The target is a phage tail assembly protein from Enterobacteriaceae.

Target sequence: MAQDYHHGVRVVEINEGKRGKTEIAEIVLRKPQSGALRGTRLQAIMDMDVGAMMTIIPRISTPALTAQEMAEMDPADLTALSVEVVTFLLKKSVLAGLPTA

Starting binder: SIDEELRRRMREIVRELRKRGRASLSSVLKAALEAFAELEGISPANIIYLPGEVRRRVLMIGAEVLREVEEEEEAEENQ

Predicted complex (target, then binder):
């Protein structure tokens, strides 16, 4: 992997992750392509909107999380994953300064 | 204001993270949300229930502070 956890991949530790009887300790997120963003808005991503994150995260995660797993996710784990989505899509210059919009 | 207090606290946090080699955009944004929760007197578990515009503003403050501290420390190195 040329861009493992810094640019192209994020490994996120999960505290309350389960799939059946198995614990999920880590979720790997890859950089979203435009298709992963279908049905969401950049504004919603900037807001860390739960609906947007529940749409995007399963599309880019390994394991590929189900809608039910997303709905049952611990709020702190969801927050950690959501921050990583933001860092993939928005650079600190966009977040720190005047937005291009 | 809360935003001014958050910014002051974040400058300290970012400098410490940079000293330890741990000041990524991800770590700074997470720290900003946590610091904001402390200032509001809410549990970090309740961050997801804040209005989205509040979360966005907190993230923007975190990123702004990271940029500012990076520029300040780079300028000090070049003296």
């Amino acid at each position: 992997m040329a861009q493992d956890y810094h640019h192209g991949v994020r490994v996120v530790e999960i505290n309350e992750g389960k799939r059946g009887k198995t614990e999920i300790a880590e979720i790997v997120l890859r950089k979203p392509q435009s298709g992963a963003l279908r049905g969401t808005r950049l504004q919603a991503i900037m807001d860390m909107d739960v609906g947007a994150m529940m749409t995007i995260i399963p599309r880019i995660s390994t394991p590929a999380l189900t809608a039910q797993e997303m709905a049952e996710m611990d709020p702190a784990d969801l927050t950690a994953l959501s921050v990583e989505v933001v860092t993939f899509l928005l650079k600190k210059s966009v977040l720190a300064g005047l937005p291009t919009a | 204001s809360i935003d001014e207090e958050l910014r002051r606290r974040m400058r300290e946090i970012v400098r410490e993270l940079r000293k330890r080699g741990r000041a990524s955009l991800s770590s700074v944004l997470k720290a900003a949300l946590e610091a904001f929760a402390e200032l509001e007197g809410i549990s970090p578990a309740n961050i997801i229930y804040l209005p989205g515009e509040v979360r966005r503003r907190v993230l923007m403050i975190g990123a702004e502070v990271l940029r500012e501290v990076e520029e300040e420390e780079e300028a000090e190195e070049n003296q």

All structures and binding effects here are computed rather than measured, and may be mistaken.

The first mutant of the binder is Lys30Ser/Gly52Asn/Arg56Val. Lys30 lies against target Ala80 and Val83 and forms a salt bridge with Glu84. Gly52 grazes target Asp47, while Arg56 pairs with that aspartate and rests on target Met46. The changes leave the predicted hold on the target far looser than at the start. No reliable bound structure emerges, perhaps because two salt bridges go at once. The starting binder remains the working design.

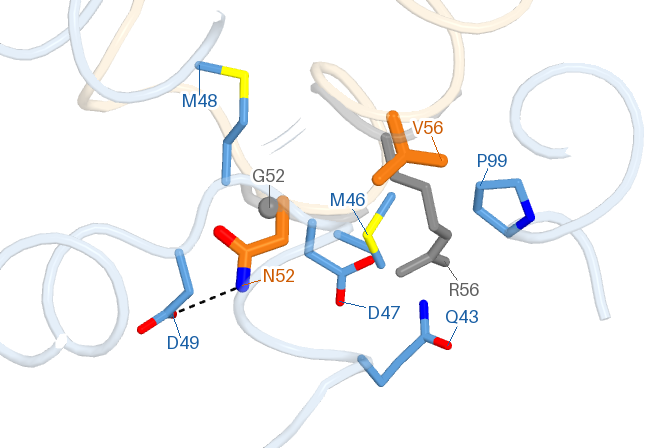
Arg56Val and Gly52Asn near target Met46, Asp47 and Met48, with old side chains gray, new ones orange and target residues blue. In every panel, a dashed line is a polar contact in that particular model; the text goes by what most predictions agree on, which may be fewer bonds.

Leu25Met/Gly52Glu replaces a helix 2 leucine that touches target Thr87, and the helix 4 glycine beside target Asp47. Our model estimates that binding is greatly diminished. It cannot place the binder with confidence; repulsion between the new glutamate and Asp47 may contribute.

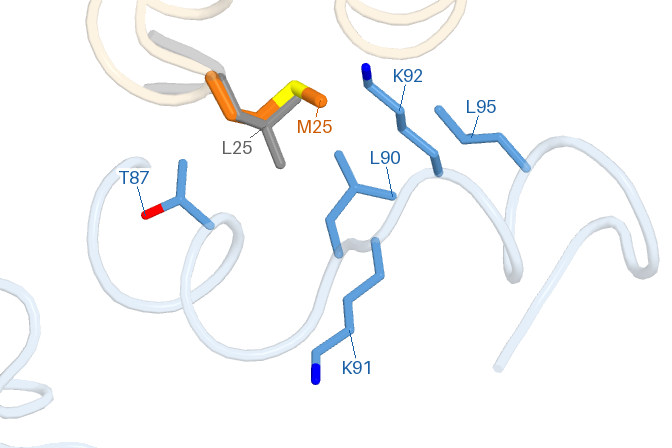
Leu25Met near target Thr87, Leu90 and Lys92.

In Leu33Met/Ala63Leu, the original leucine rests on target Met48 and the alanine on target Leu95. This mutant's engagement with the target likely fades sharply. Met33 still meets Met48, whereas Leu63 contacts target Leu90 instead. Extra bulk at 63 may shift helix 4, though the methionine could also be responsible.

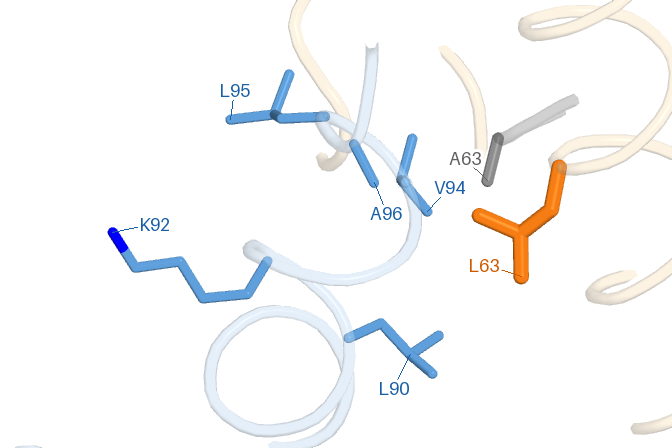
Ala63Leu near target Leu90, Lys92 and Leu95.

Now take Leu25Arg/Tyr49Phe/Arg55Asn. Leu25 contacts target Thr87, Tyr49 brushes target Pro75, and Arg55 lies along target Met48 while hydrogen bonding to the backbone of Asp47 and Met48. Here the changes lower predicted binding steeply. No dependable complex results, and asparagine is plausibly too short to reach that backbone.

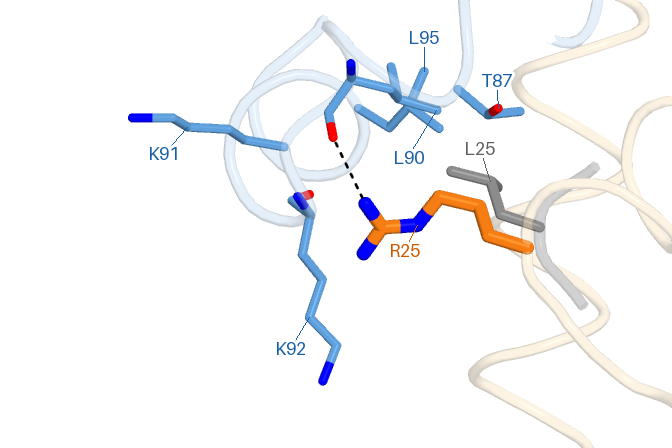
Leu25Arg near target Thr87, Lys91 and Lys92.

Ile48Tyr/Arg55Leu/Leu59Phe alters the isoleucine against target Val50, the arginine that bonds to the target backbone, and the leucine against target Met48 and Val86. Compared with the working design, the computed outcome is a heavy loss. The binder's placement becomes uncertain. A leucine side chain cannot donate hydrogen bonds, and the two new rings may crowd the interface.

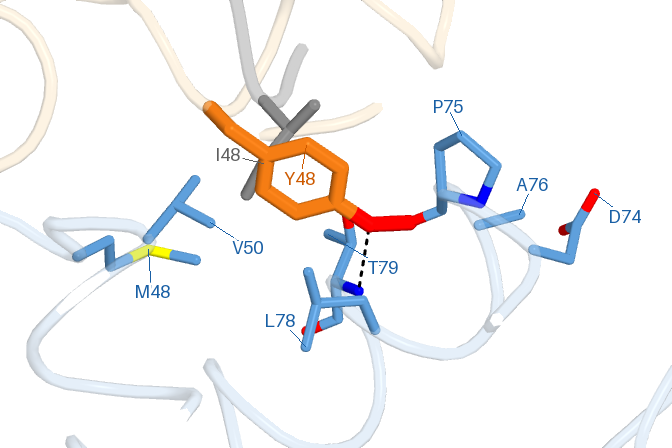
Ile48Tyr near target Met48, Val50 and Pro75.

Leu29Ala/Gly52Lys changes a leucine that sits on target Val83 and the glycine by target Asp47. This binder is predicted to underperform the working design by a wide margin, and it finds no clear docking position. Lysine might seem a good partner for aspartate, but lost packing at 29 or crowding at 52 could outweigh any attraction.

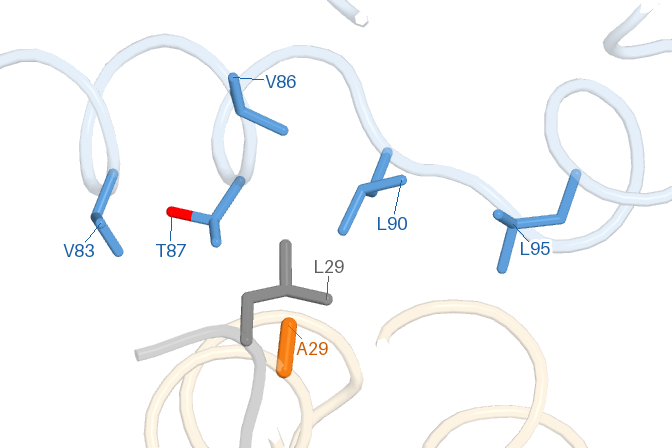
Leu29Ala near target Val83, Val86 and Thr87.

Leu25Ser/Leu33Ala/Arg55Gln replaces the leucines on target Thr87 and Met48, along with the arginine at the target's Asp47–Met48 backbone. The modelled hold is much looser than the working design's. No trustworthy arrangement is found, possibly because shrinking both leucines removes too much hydrophobic surface.

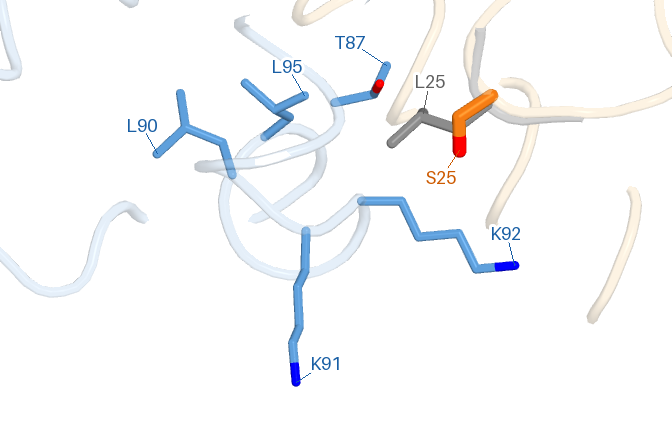
Leu25Ser near target Thr87 and Leu90, with the mutant overlaid on the working design's pose.

In Ser26Pro/Arg55Gln, both original residues make hydrogen bonds, the serine to target Glu84 and the arginine to the target backbone. Our model estimates a large drop in binding and offers no firm geometry. Proline may disturb helix 2, and glutamine lacks arginine's reach and charge.

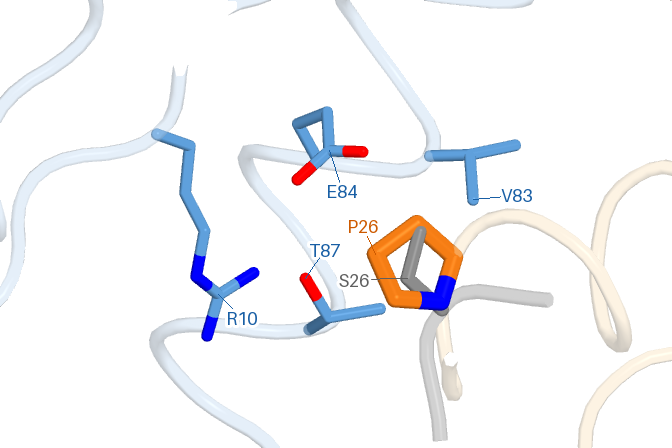
Ser26Pro near target Val83, Glu84 and Thr87.

Leu29Val/Glu64Arg changes the leucine on target Val83 and a glutamate that only skims target Leu95. Engagement with the target likely remains steady. Val29 keeps the Val83 contact, and Arg64 rests on target Ala96 and hydrogen bonds to its backbone. Binder Leu25 and Met60 also pick up target Leu95 and Leu98, respectively. Added contacts need not add predicted affinity, and these changes are not kept.

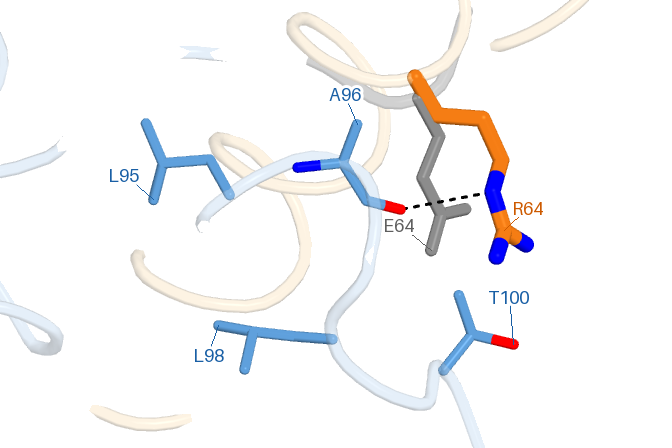
Glu64Arg near target Leu95, Ala96 and Leu98.

Consider Lys19Arg/Phe36Ala/Tyr49Phe. Neither Lys19 nor Phe36 touches the target consistently, and Tyr49 just reaches target Pro75. Here the changes lower predicted binding. None of the new residues has a lasting target contact, so the contacts explain little; losing the ring at 36 might weaken the binder's own fold.

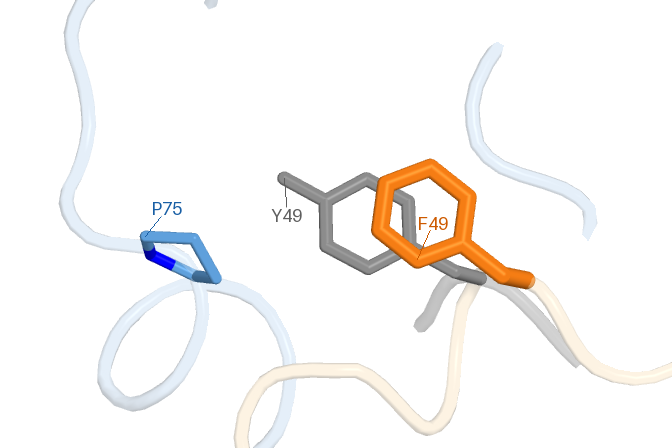
Tyr49Phe beside target Pro75.

Lys30Tyr/Arg56Leu/Ala63Trp replaces the salt bridge partners of target Glu84 and Asp47, plus the alanine on target Leu95. Against the working design, the predicted outcome is a loss. Tyr30 lies on target Thr79 and Val83, but Leu56 only brushes target Gln43, Met46 and Asp47, and Trp63 finds no stable partner. The weakened contacts of helix 4 are a plausible cause.

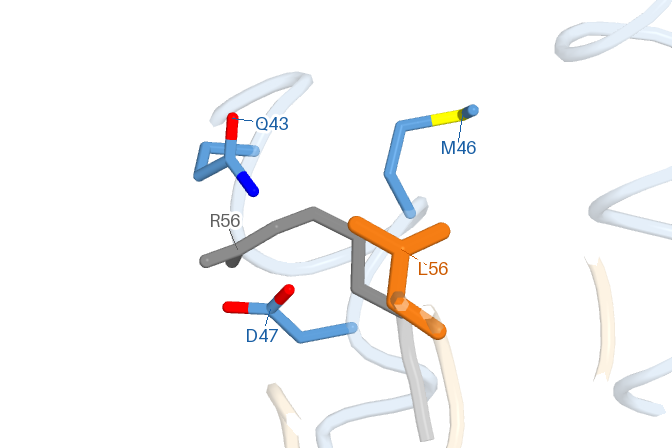
Arg56Leu near target Gln43, Met46 and Asp47.

Ser26Ala/Ser27Thr/Lys30Leu falls entirely within helix 2. Ser26 and Lys30 both interact with target Glu84, Lys30 also touches target Ala80 and Val83, and Ser27 has no regular target contact. This binder is predicted to outbind the working design. Leu30 rests on Val83, Ala26 lightly touches target Val83, Glu84 and Thr87, and Thr27 stays clear. Nonpolar packing may suit this patch better than polar bonds that compete with water, and alanine favors a helix, but no single change can be credited. All three enter the working design.

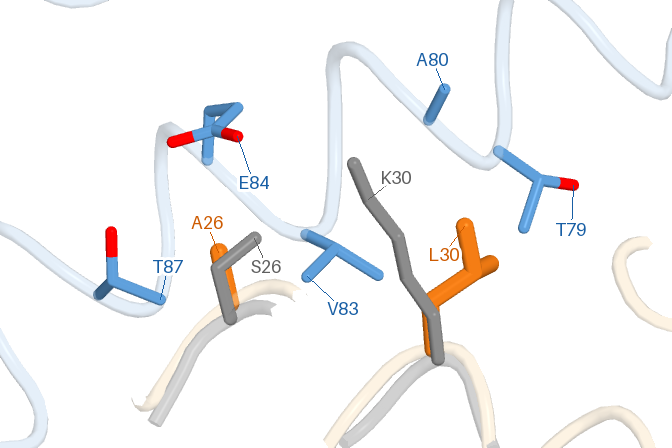
Lys30Leu and Ser26Ala near target Val83, Glu84 and Thr87.

On this background comes Ile48Tyr/Gly52Phe/Arg55His. Ile48 contacts target Val50, Gly52 skims target Asp47, and Arg55 bonds to the target's Asp47–Met48 backbone. The predicted hold becomes far looser, with no convincing bound structure. Three rings may be more than the space around this target loop allows.

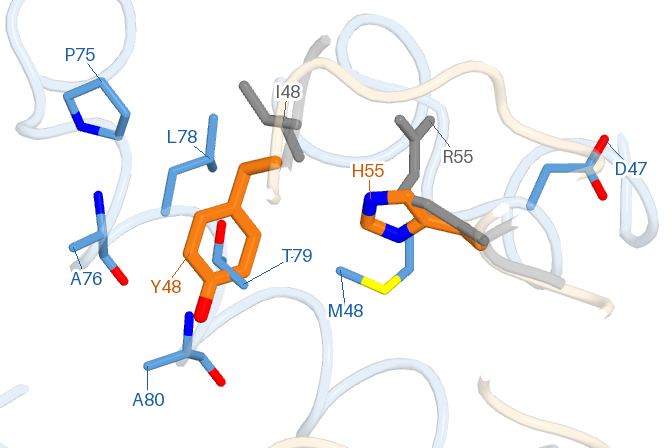
Ile48Tyr and Arg55His near target Asp47, Met48 and Pro75, with the mutant overlaid on the working design's pose.

Leu29Ser/Leu30Ile/Ala63Leu alters both leucines on target Val83 and the alanine, which now grazes target Val94. Our model estimates that binding is severely diminished, and it leaves the complex unresolved. A polar serine probably suits this hydrophobic patch poorly, and bulk at 63 is again suspect.

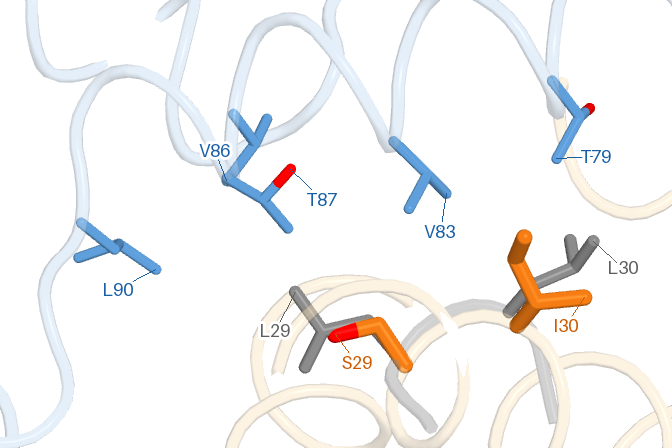
Leu29Ser and Leu30Ile near target Thr79, Val83 and Val86.

In Ile47Asn/Gly52Lys/Arg67Gly, the original isoleucine and glycine make glancing contact with target Thr79 and Asp47, and the arginine leans on target Leu98. Engagement likely falls away steeply. The new contacts cannot be assigned, but glycine at 67 removes a contacting side chain and may destabilize helix 4.

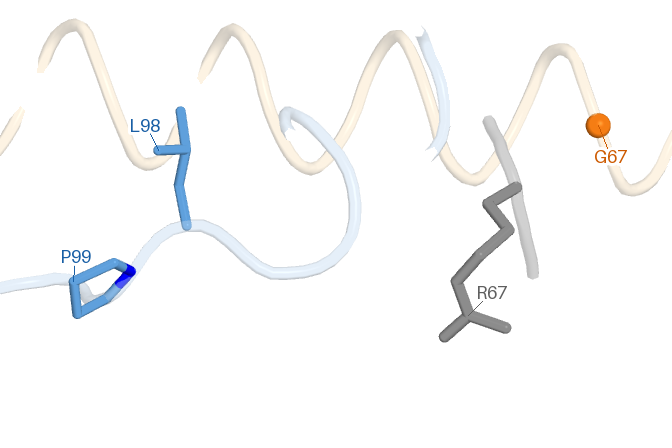
Arg67Gly near target Leu98 and Pro99.

Leu25Ser/Ala26Arg/Ala63Tyr changes the leucine on target Thr87 and the alanines close to target Glu84 and Val94. Here computed binding is lowered greatly. Yet Ser25 still meets Thr87, Arg26 forms a salt bridge with Glu84, and Tyr63 lies against target Leu90 and Leu95. These contacts do not explain the loss, though serine would bury less surface than leucine.

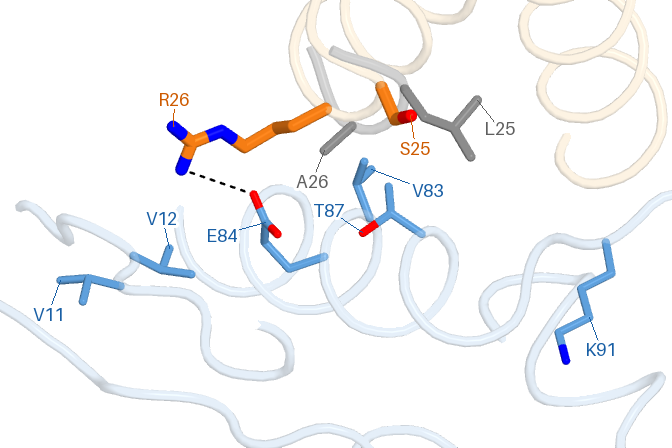
Ala26Arg and Leu25Ser near target Val83, Glu84 and Thr87.

Arg22Leu/Gly52Val replaces a loop arginine that brushes target Met1 and the glycine next to target Asp47. Relative to the working design, the modelled outcome is a large loss, without a settled binding position. Since Arg22 has so little target contact, lack of room for valine at 52 is a reasonable guess.

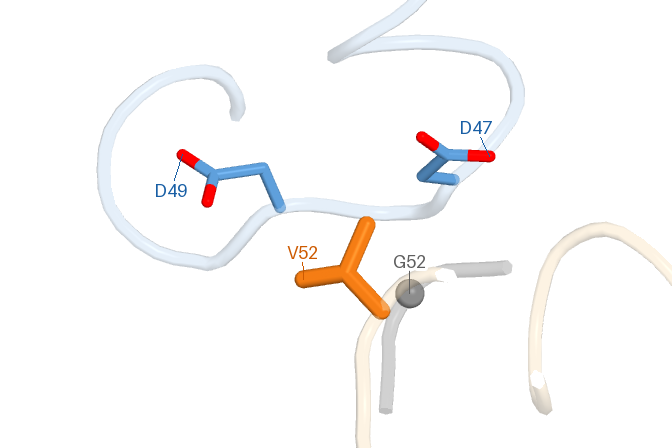
Gly52Val near target Asp47 and Asp49.

Glu53Asp/Arg55Lys shortens two helix 4 side chains. Glu53 grazes target Asp47, while Arg55 lies on target Met48 and bonds to the backbone of both residues. This binder is expected to outbind the working design. Asp53 and Lys55 preserve those contacts. In the binder's helix 3, Ile48 now also reaches target Met48, and Tyr49 settles against target Val50 and Pro75. The smaller side chains may let that helix sit closer. Both changes are kept.

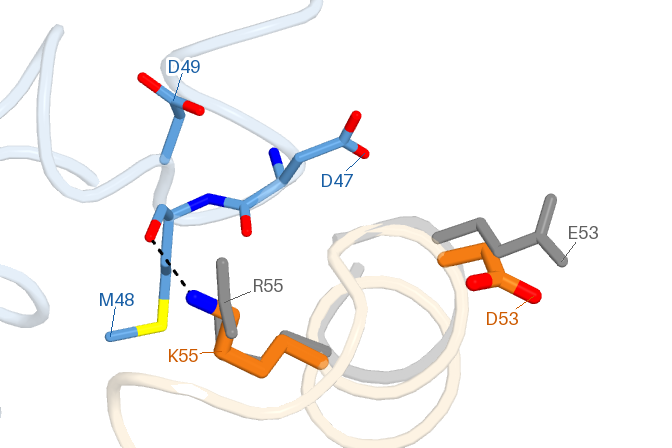
Arg55Lys and Glu53Asp near target Asp47, Met48 and Asp49.

The best design overall therefore carries Ser26Ala/Ser27Thr/Lys30Leu/Glu53Asp/Arg55Lys. It is predicted to bind far better than the start, and its interface is modelled with confidence.

Final sequence: SIDEELRRRMREIVRELRKRGRASLATVLLAALEAFAELEGISPANIIYLPGDVKRRVLMIGAEVLREVEEEEEAEENQ

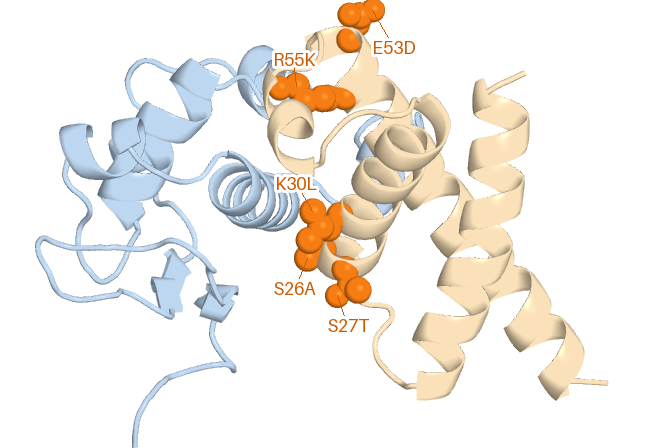
The final complex, with the target pale blue, the binder pale orange and side chains that differ from the start as orange spheres.

The predictions favor a largely aliphatic binding face with a few well placed charges. On binder helix 2, Leu25 meets target Thr87 and Lys92, while Leu29, Leu30 and Leu33 cover target Leu95, Val83 and Met48, respectively. Valine appears tolerable at 29. Binder Ile48 and Tyr49 cover the patch around target Val50 and Pro75, and binder Leu59 adds packing on Met48.

On helix 4, the predictions favor a long, positive hydrogen bond donor at 55 for the target's Asp47–Met48 backbone, with lysine in the best design. Binder Arg56 and Glu70 supply salt bridges to target Asp47 and Lys92. A small Ala63 fits against target Lys92, Leu95 and Ala96, flanked by binder Glu64 and Leu66.

The warnings are inferences, since every mutant combines changes. The predictions argue against replacing the binder's Gly52 or Leu25, enlarging Ala63, or putting tyrosine at 48. They also disfavor very small side chains at 29 and 33, and any loss of the positive charge at 55 or 56.